# A nanobody against a bacterial DUF4926 protein

The target was a bacterial DUF4926 domain-containing protein. Its binding site lay mainly on β-strands that mix glutamates with hydrophobic residues.

Target sequence: MKLLDVVALLEDLPQLGLYCGQVGTIVEVYEPTVFEVEFSDTSGRAYAIETLQENQLMLLHHSPLEPKNLAVNIG

Starting nanobody: QVQLVESGGGLVQAGGSLRLSCAASGRTFSIKSMAWFRRAPGKEREFVAAIFWRSGYEYYTDSVKGRFTISRDHAKNTVSLQMNSLRPEDTAVYYCAANISIRNGIVTADSWGQGTRVTVSA

The two are predicted to dock like this:
């Protein structure tokens, strides 16, 4: 996991108002396994920024169906 | 402990610019982020901008985006706020802060400066 990776929370942290499945972005790396994570709502507003460990997080990947290379064949 | 001292406040005409500076001293290795907050007369203190010390990742409240720029200088242990296109609504006491968190949309900090006054005249 590295700066700007998108992650999902793997456990509930009700004392922080965070719950399993919430999606965040890594905004700082403190140690190989310790991160600052920004959680934003659907309008892009940060509602939480917390220090979390790698074992509390799952790295998310987006689909590689990005049309950049396919657009060359069309045009 | 981290001590924070603001400077650069003053009186400026609307549309003008001002640069605030905050010098950190003491246990400066404990700084993870730095921020600016402000308190207008009769209002509660509100978040303005923050920067993460190592990554340089920046945050701004909506009303200052595109007008204010936060920056840090590792060698001097300082954070600065460049304020452009100032409006009378920007009139406030500006506070430097260290080590922010956001919880339920509320921005908090561990350490605070004494504040520097900014007045923007029409």
């Amino acid at each position: 996991m590295k700066l700007l990776d998108v992650v999902a929370l793997l456990e509930d942290l009700p004392q922080l108002g965070l719950y399993c499945g919430q999606v965040g972005t890594i905004v700082e790396v403190y140690e190989p396994t310790v991160f600052e994570v920004e959680f934003s709502d659907t309008s892009g507003r940060a509602y939480a920024i917390e220090t979390l460990q790698e074992n509390q997080l799952m790295l998310l990947h987006h689909s590689p169906l990005e049309p950049k290379n396919l657009a060359v064949n069309i045009g | 402990q981290v001590q924070l001292v603001e400077s650069g406040g003053g009186l400026v005409q609307a549309g003008g610019s001002l640069r605030l500076s905050c010098a950190a001293s003491g246990r400066t290795f404990s700084i993870k982020s730095m921020a600016w907050f402000r308190r207008a007369p009769g209002k509660e203190r509100e978040f303005v901008a923050a920067i993460f010390w190592r990554s340089g990742y920046e945050y701004y409240t909506d009303s200052v985006k595109g007008r204010f720029t936060i920056s840090r200088d590792h060698a001097k242990n300082t954070v600065s706020l460049q304020m452009n296109s100032l409006r009378p609504e920007d009139t406030a006491v500006y506070y430097c802060a260290a080590n922010i968190s956001i919880r339920n949309g509320i921005v908090t900090a561990d350490s605070w400066g004494q504040g520097t006054r900014v007045t923007v005249s029409a």

Residues are numbered sequentially along each chain, without an antibody numbering scheme. All structures and binding effects here came from computation rather than measurement.

At the start, the binder's CDR2 covered target Val27, Glu28 and Glu38, while CDR3 made backbone hydrogen bonds with the strand carrying target Tyr47 and Ile49.

## Trial 1: R54K + S101K

With R54K + S101K, the binder was expected to bind far more tightly. In CDR3, Ser101 had only grazed target Ile49, whereas Lys101 formed a salt bridge with target Glu36, lay against Glu50 and hydrogen-bonded to Thr51. In CDR2, Lys54 kept the backbone bond to target Glu28 but lost arginine's bond to Val29. A long cation reaching between glutamates plausibly explained the gain, although neither substitution was isolated. Both were carried forward.

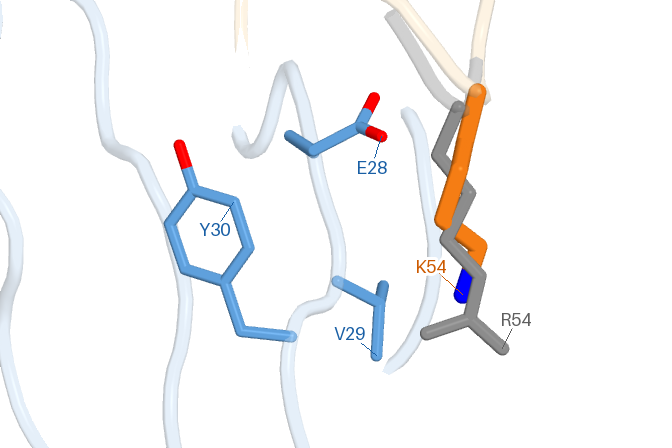
R54K beside target Glu28, Val29 and Tyr30, with the old side chain gray, the new one orange and target residues blue. Each close-up shows one of several predicted models, with close polar atoms joined by dashes; the discussion ignores those that don't recur across predictions.

## Trial 2: K54R + K101R

Our model estimated that K54R + K101R greatly diminished binding. Binder Arg54 bonded to the backbone of target Val29 and Tyr30, but Arg101 found no lasting partner, and binder Arg103 left target Leu16. Both charges were conserved, so side-chain shape probably mattered.

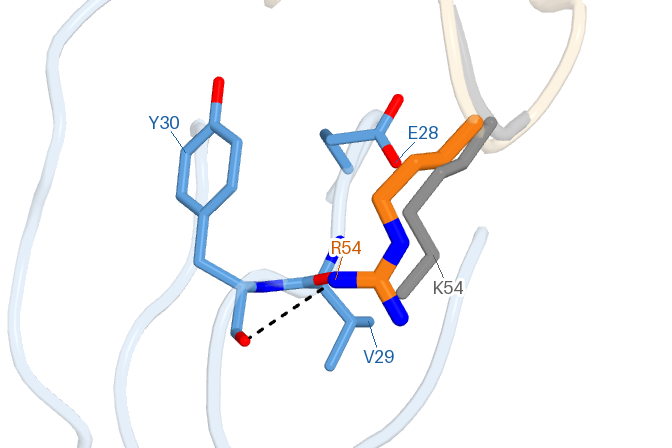
K54R with target Glu28, Val29 and Tyr30.

## Trial 3: F29S + K101S

F29S + K101S left the nanobody a weaker predicted binder. Its position 29 made no steady target contact either way, while Ser101 gave up the bonds to target Glu36 and Thr51. That loss was the likelier cause, though removing phenylalanine could have unsettled CDR1.

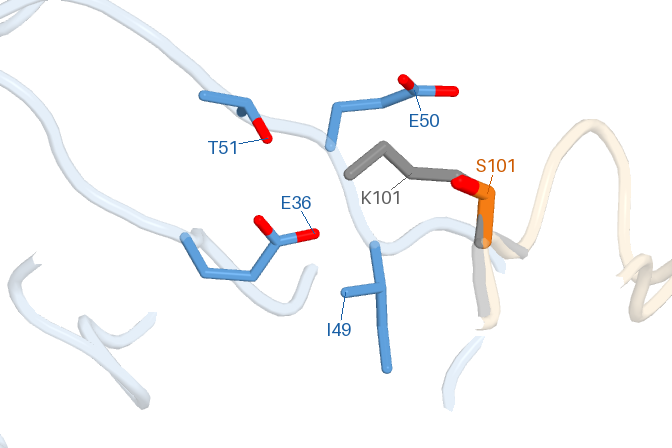
K101S with target Glu36, Ile49, Glu50 and Thr51.

## Trial 4: K32R + I102M

The binder bearing K32R + I102M was predicted to engage the target more tightly than the running best did. In CDR1, Arg32 rested on target Tyr30 as lysine had. Binder Met102 retained the contacts from target Tyr47 to Ile49 and also reached Ala46, perhaps because its longer, flexible chain followed the strand better. Binder Tyr57 gained a hydrogen bond to target Glu38, while binder Phe52 left Ile49. Both substitutions were kept.

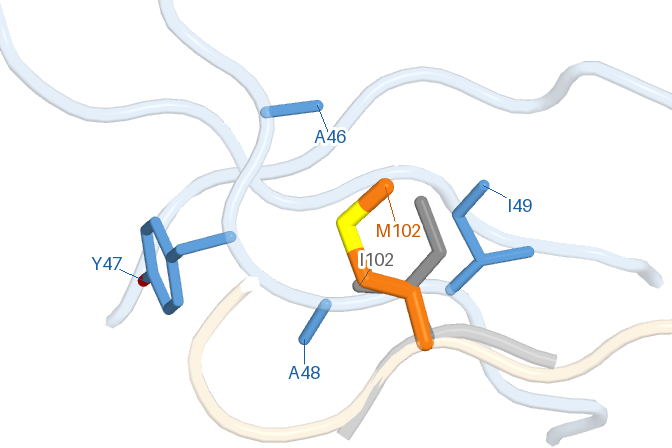
I102M along target Ala46, Tyr47, Ala48 and Ile49.

## Trial 5: F52Y + Y57S

With F52Y + Y57S, the binder was expected to bind much less tightly. In CDR2, Tyr52 preserved phenylalanine's contacts. Tyr57, however, had covered target Leu4 and Val27 and bonded to Glu38, whereas serine scarcely reached Val27. Uncovering this hydrophobic patch was a likely cost.

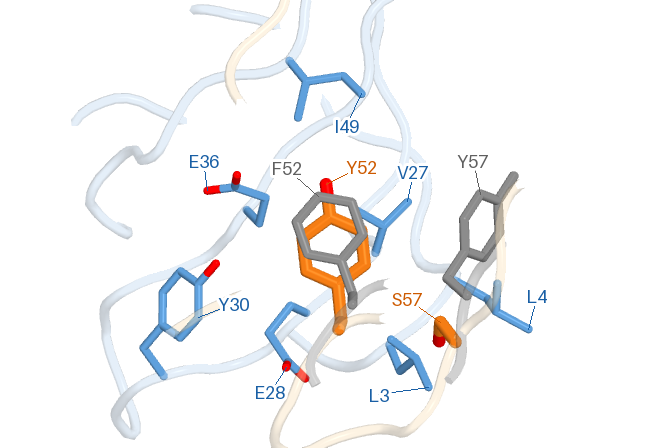
F52Y + Y57S with target residues including Leu4, Val27, Glu28 and Glu36.

## Trial 6: K54Y + N104I

Our model estimated that K54Y + N104I sharply reduced binding. Binder Tyr54 kept the backbone bond to target Glu28 and added packing there, while Ile104 in CDR3 kept the backbone bond to target Tyr47. The contacts did not explain the decline, though losing a positive charge near glutamate may have contributed.

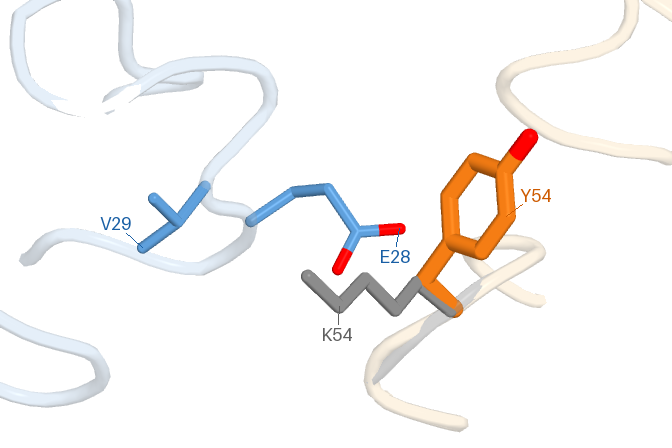
K54Y beside target Glu28 and Val29.

## Trial 7: S55E + Y59F

S55E + Y59F left a far weaker predicted binder, which could not be placed reliably on the target. In CDR2, Ser55 had hydrogen-bonded to target Glu28 and the Val27 backbone, and Tyr59 to target Glu38. Glutamate presumably brought bulk and repulsion, while phenylalanine lacked the bonding hydroxyl.

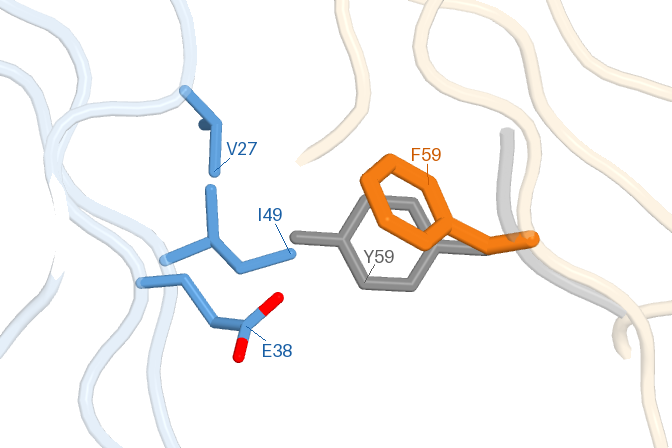
Y59F laid onto the earlier design's pose, near target Val27, Glu38 and Ile49.

## Trial 8: F52L + M102V

The binder bearing F52L + M102V was modelled as engaging less tightly than the running best. Its Leu52 lost target Glu36, its Val102 lost target Ala46, and its Tyr57 no longer bonded to Glu38. Both smaller side chains apparently covered too little surface.

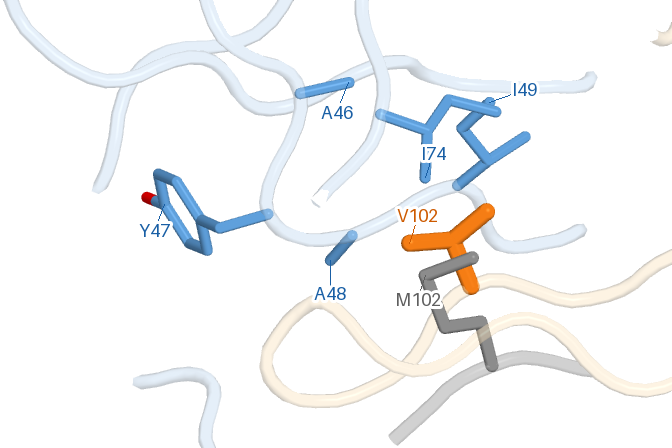
M102V with target Ala46 through Ile49, and Ile74.

## Trial 9: F52M + G105A

With F52M + G105A, weaker binding was expected. Binder Phe52 had spanned target Val27, Glu28 and Glu36, but methionine held only Val27, and binder Tyr57 again lost its hydrogen bond. Ala105 in CDR3 preserved the backbone bond to target Tyr47. This suggested a preference for a broad ring at 52, without excluding a cost from replacing glycine.

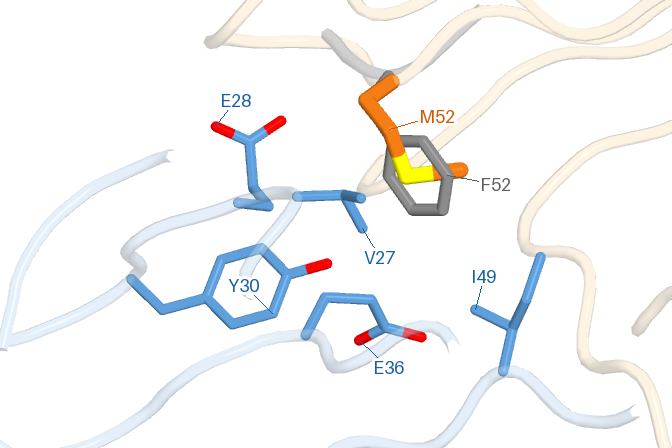
F52M with target Val27, Glu28, Tyr30, Glu36 and Ile49.

## Trial 10: M34L + E58I

Our model estimated that M34L + E58I boosted binding. Neither position, in CDR1 and CDR2 respectively, steadily touched the target before or after, so contacts offered no explanation. Better internal packing or less negative charge near an acidic target may have helped. The bond from binder Tyr57 to target Glu38 disappeared, suggesting it was dispensable. Both substitutions joined the running best.

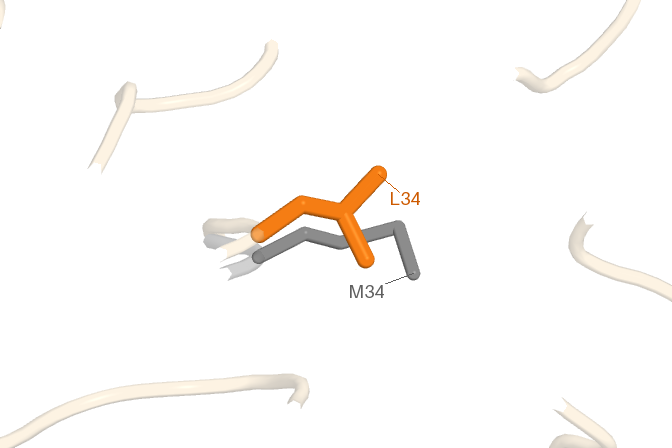
M34L, with no target residue close enough to be drawn.

## Trial 11: K101S + M102L

K101S + M102L left the nanobody a much weaker predicted binder. Its Leu102 matched methionine's contacts, but Ser101 lost the bonds to target Glu36 and Thr51. Binder Phe52, Arg103 and Asn104 also lost contacts with target Val27, Glu50 and Tyr47, respectively, suggesting a wider loosening.

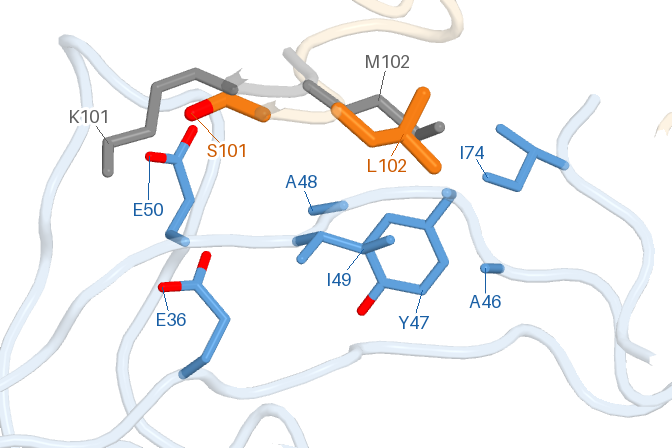
K101S + M102L with target residues including Glu36 and Ala46 through Glu50.

## Trial 12: K54R + K101R

The binder bearing K54R + K101R was predicted to engage less tightly than the updated running best. Its Arg54 regained the bond to the target Val29 backbone. Its Arg101 formed a salt bridge with target Glu50 but abandoned Glu36 and Thr51, apparently a poor exchange for lysine's network.

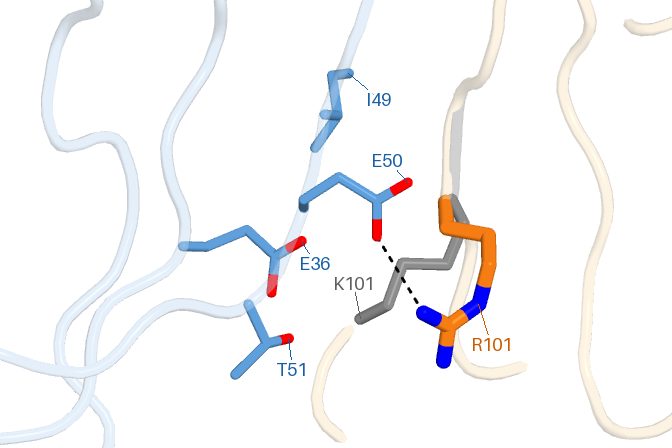
K101R with target Glu36, Ile49, Glu50 and Thr51.

## Trial 13: I58T + M102I

With I58T + M102I, the binder was expected to bind far less tightly. Its position 58 still made no steady contact, and Ile102 lost target Ala46. New contacts from binder Phe52 to target Ile49 and binder Ser55 to target Glu28 did not compensate. Isoleucine had reached Ala46 in the starting design, so side-chain length was at most a partial explanation.

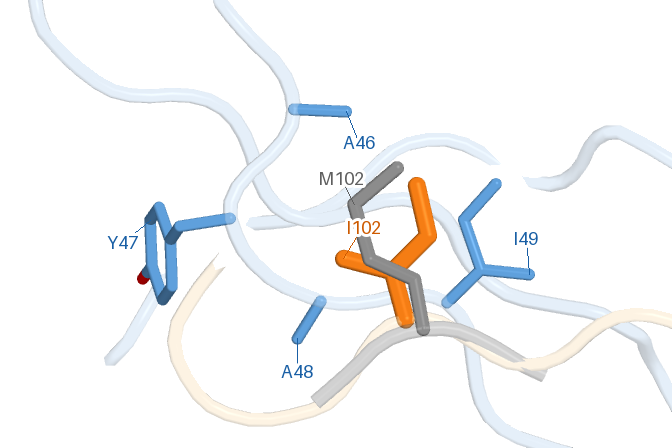
M102I along target Ala46 through Ile49.

## Trial 14: K101W + M102W

Our model estimated that K101W + M102W severely diminished binding, and no dependable binding orientation emerged. Adjacent indoles probably crowded the target strand where binder Met102 had lain, and tryptophan could not replace lysine's salt bridge to target Glu36.

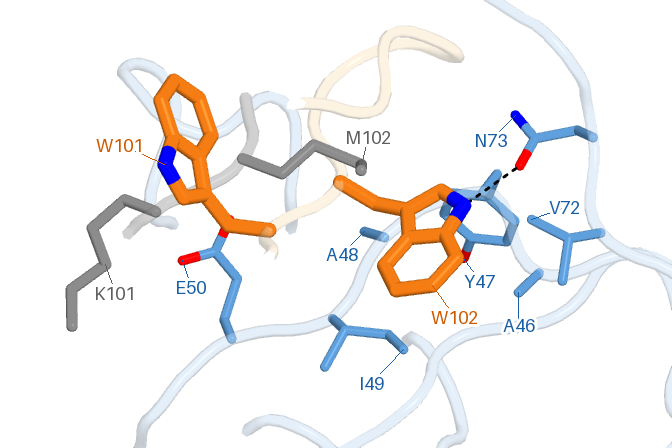
K101W + M102W with target Ala46 through Glu50, Val72 and Asn73.

## Trial 15: R32K + K54R

R32K + K54R left the nanobody about an equally good predicted binder. Its Lys32 stayed against target Tyr30 but lacked a bond to Thr51 that arginine had by then acquired. Its Arg54 kept the backbone bond to target Glu28. Either cation seemed acceptable at both positions, unless opposing effects cancelled. The running best was retained.

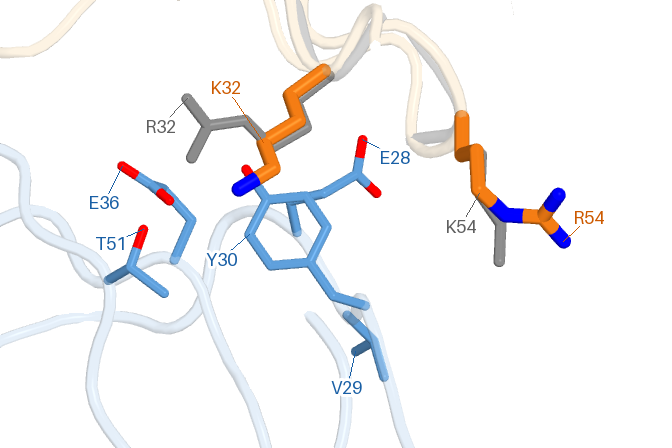
R32K + K54R with target Glu28, Val29, Tyr30, Glu36 and Thr51.

## Trial 16: R103P + N104P

The binder bearing R103P + N104P was predicted to engage far less tightly than the running best, and its placement was uncertain. Its Arg103 had touched target Leu16 and paired with Glu50, while its Asn104 had bonded to the target Tyr47 backbone. Proline lacks both charge and a backbone NH, and two together probably distorted CDR3.

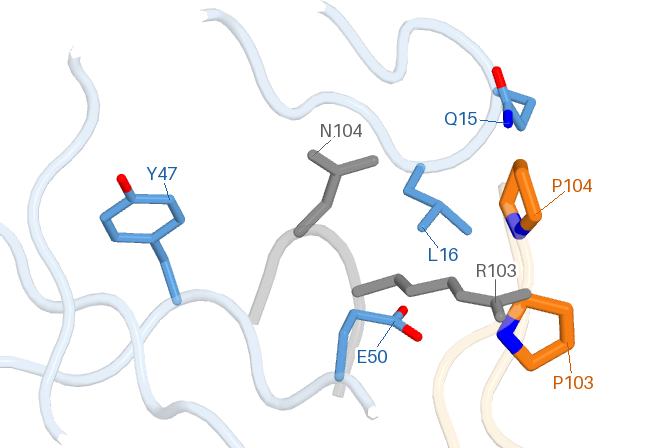
R103P + N104P laid onto the earlier design's pose, near target Gln15, Leu16, Tyr47 and Glu50.

## Trial 17: I100M + M102Q

With I100M + M102Q, much weaker binding was expected, and the complex was poorly defined. Binder Ile100 had only brushed target Glu36 and Ile49 but may have shaped CDR3. Polar glutamine may also have suited the largely hydrophobic target strand less well than methionine.

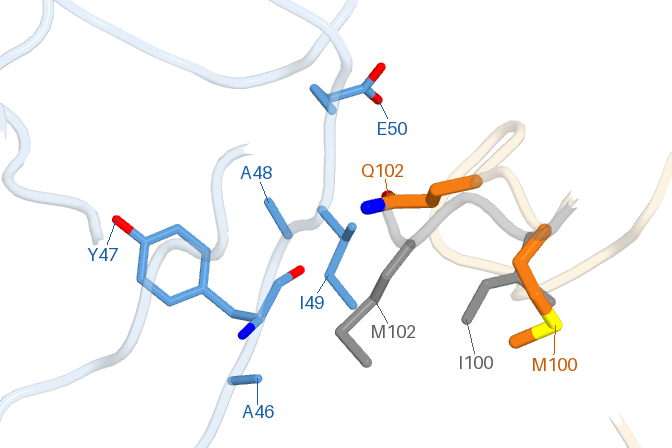
I100M + M102Q laid onto the earlier design's pose, along target Ala46 through Glu50.

## Trial 18: R32Y + S55D

R32Y + S55D left a far weaker predicted binder with no clear docking position. Its Arg32 had contacted target Tyr30 and Thr51, and its Ser55 had nestled against target Leu3, Val27 and Glu28. As in trial 7, an acid beside Glu28 was suspect, here combined with a lost positive charge.

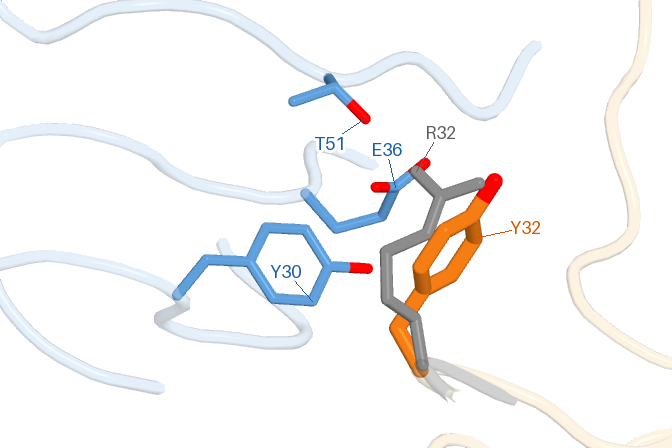
R32Y laid onto the earlier design's pose, near target Tyr30, Glu36 and Thr51.

## What the target wants from a binder

The best design came from trial 10 and carried K32R + M34L + R54K + E58I + S101K + I102M. It was predicted to bind far more tightly than the start, through a confidently modelled interface that included a salt bridge from framework Asp62 to target Arg45.

Final sequence: QVQLVESGGGLVQAGGSLRLSCAASGRTFSIRSLAWFRRAPGKEREFVAAIFWKSGYIYYTDSVKGRFTISRDHAKNTVSLQMNSLRPEDTAVYYCAANIKMRNGIVTADSWGQGTRVTVSA

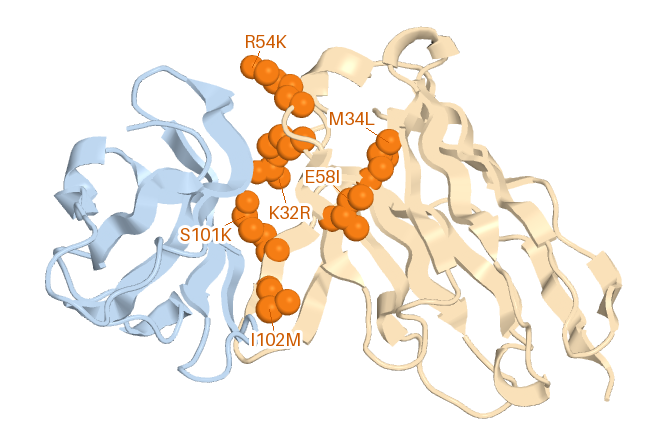
The final complex, with the target pale blue, the binder pale orange and side chains that differ from the start as orange spheres.

Because substitutions came in pairs, individual preferences remained inferences. In CDR3, the predictions favored lysine at 101 to reach target Glu36, Glu50 and Thr51, flexible hydrophobic methionine at 102, and arginine at 103, with the loop backbone bonded to target Tyr47 and Ile49.

Elsewhere in the binder, they favored aromatic rings at 52, 57 and 59, small neutral serine at 55, cations at 32 and 54, and Leu34 with Ile58 outside the contact surface. They disfavored variants with acids at 55, smaller side chains at 52 or 57, serine or arginine at 101, glutamine at 102, or paired tryptophans or prolines in CDR3.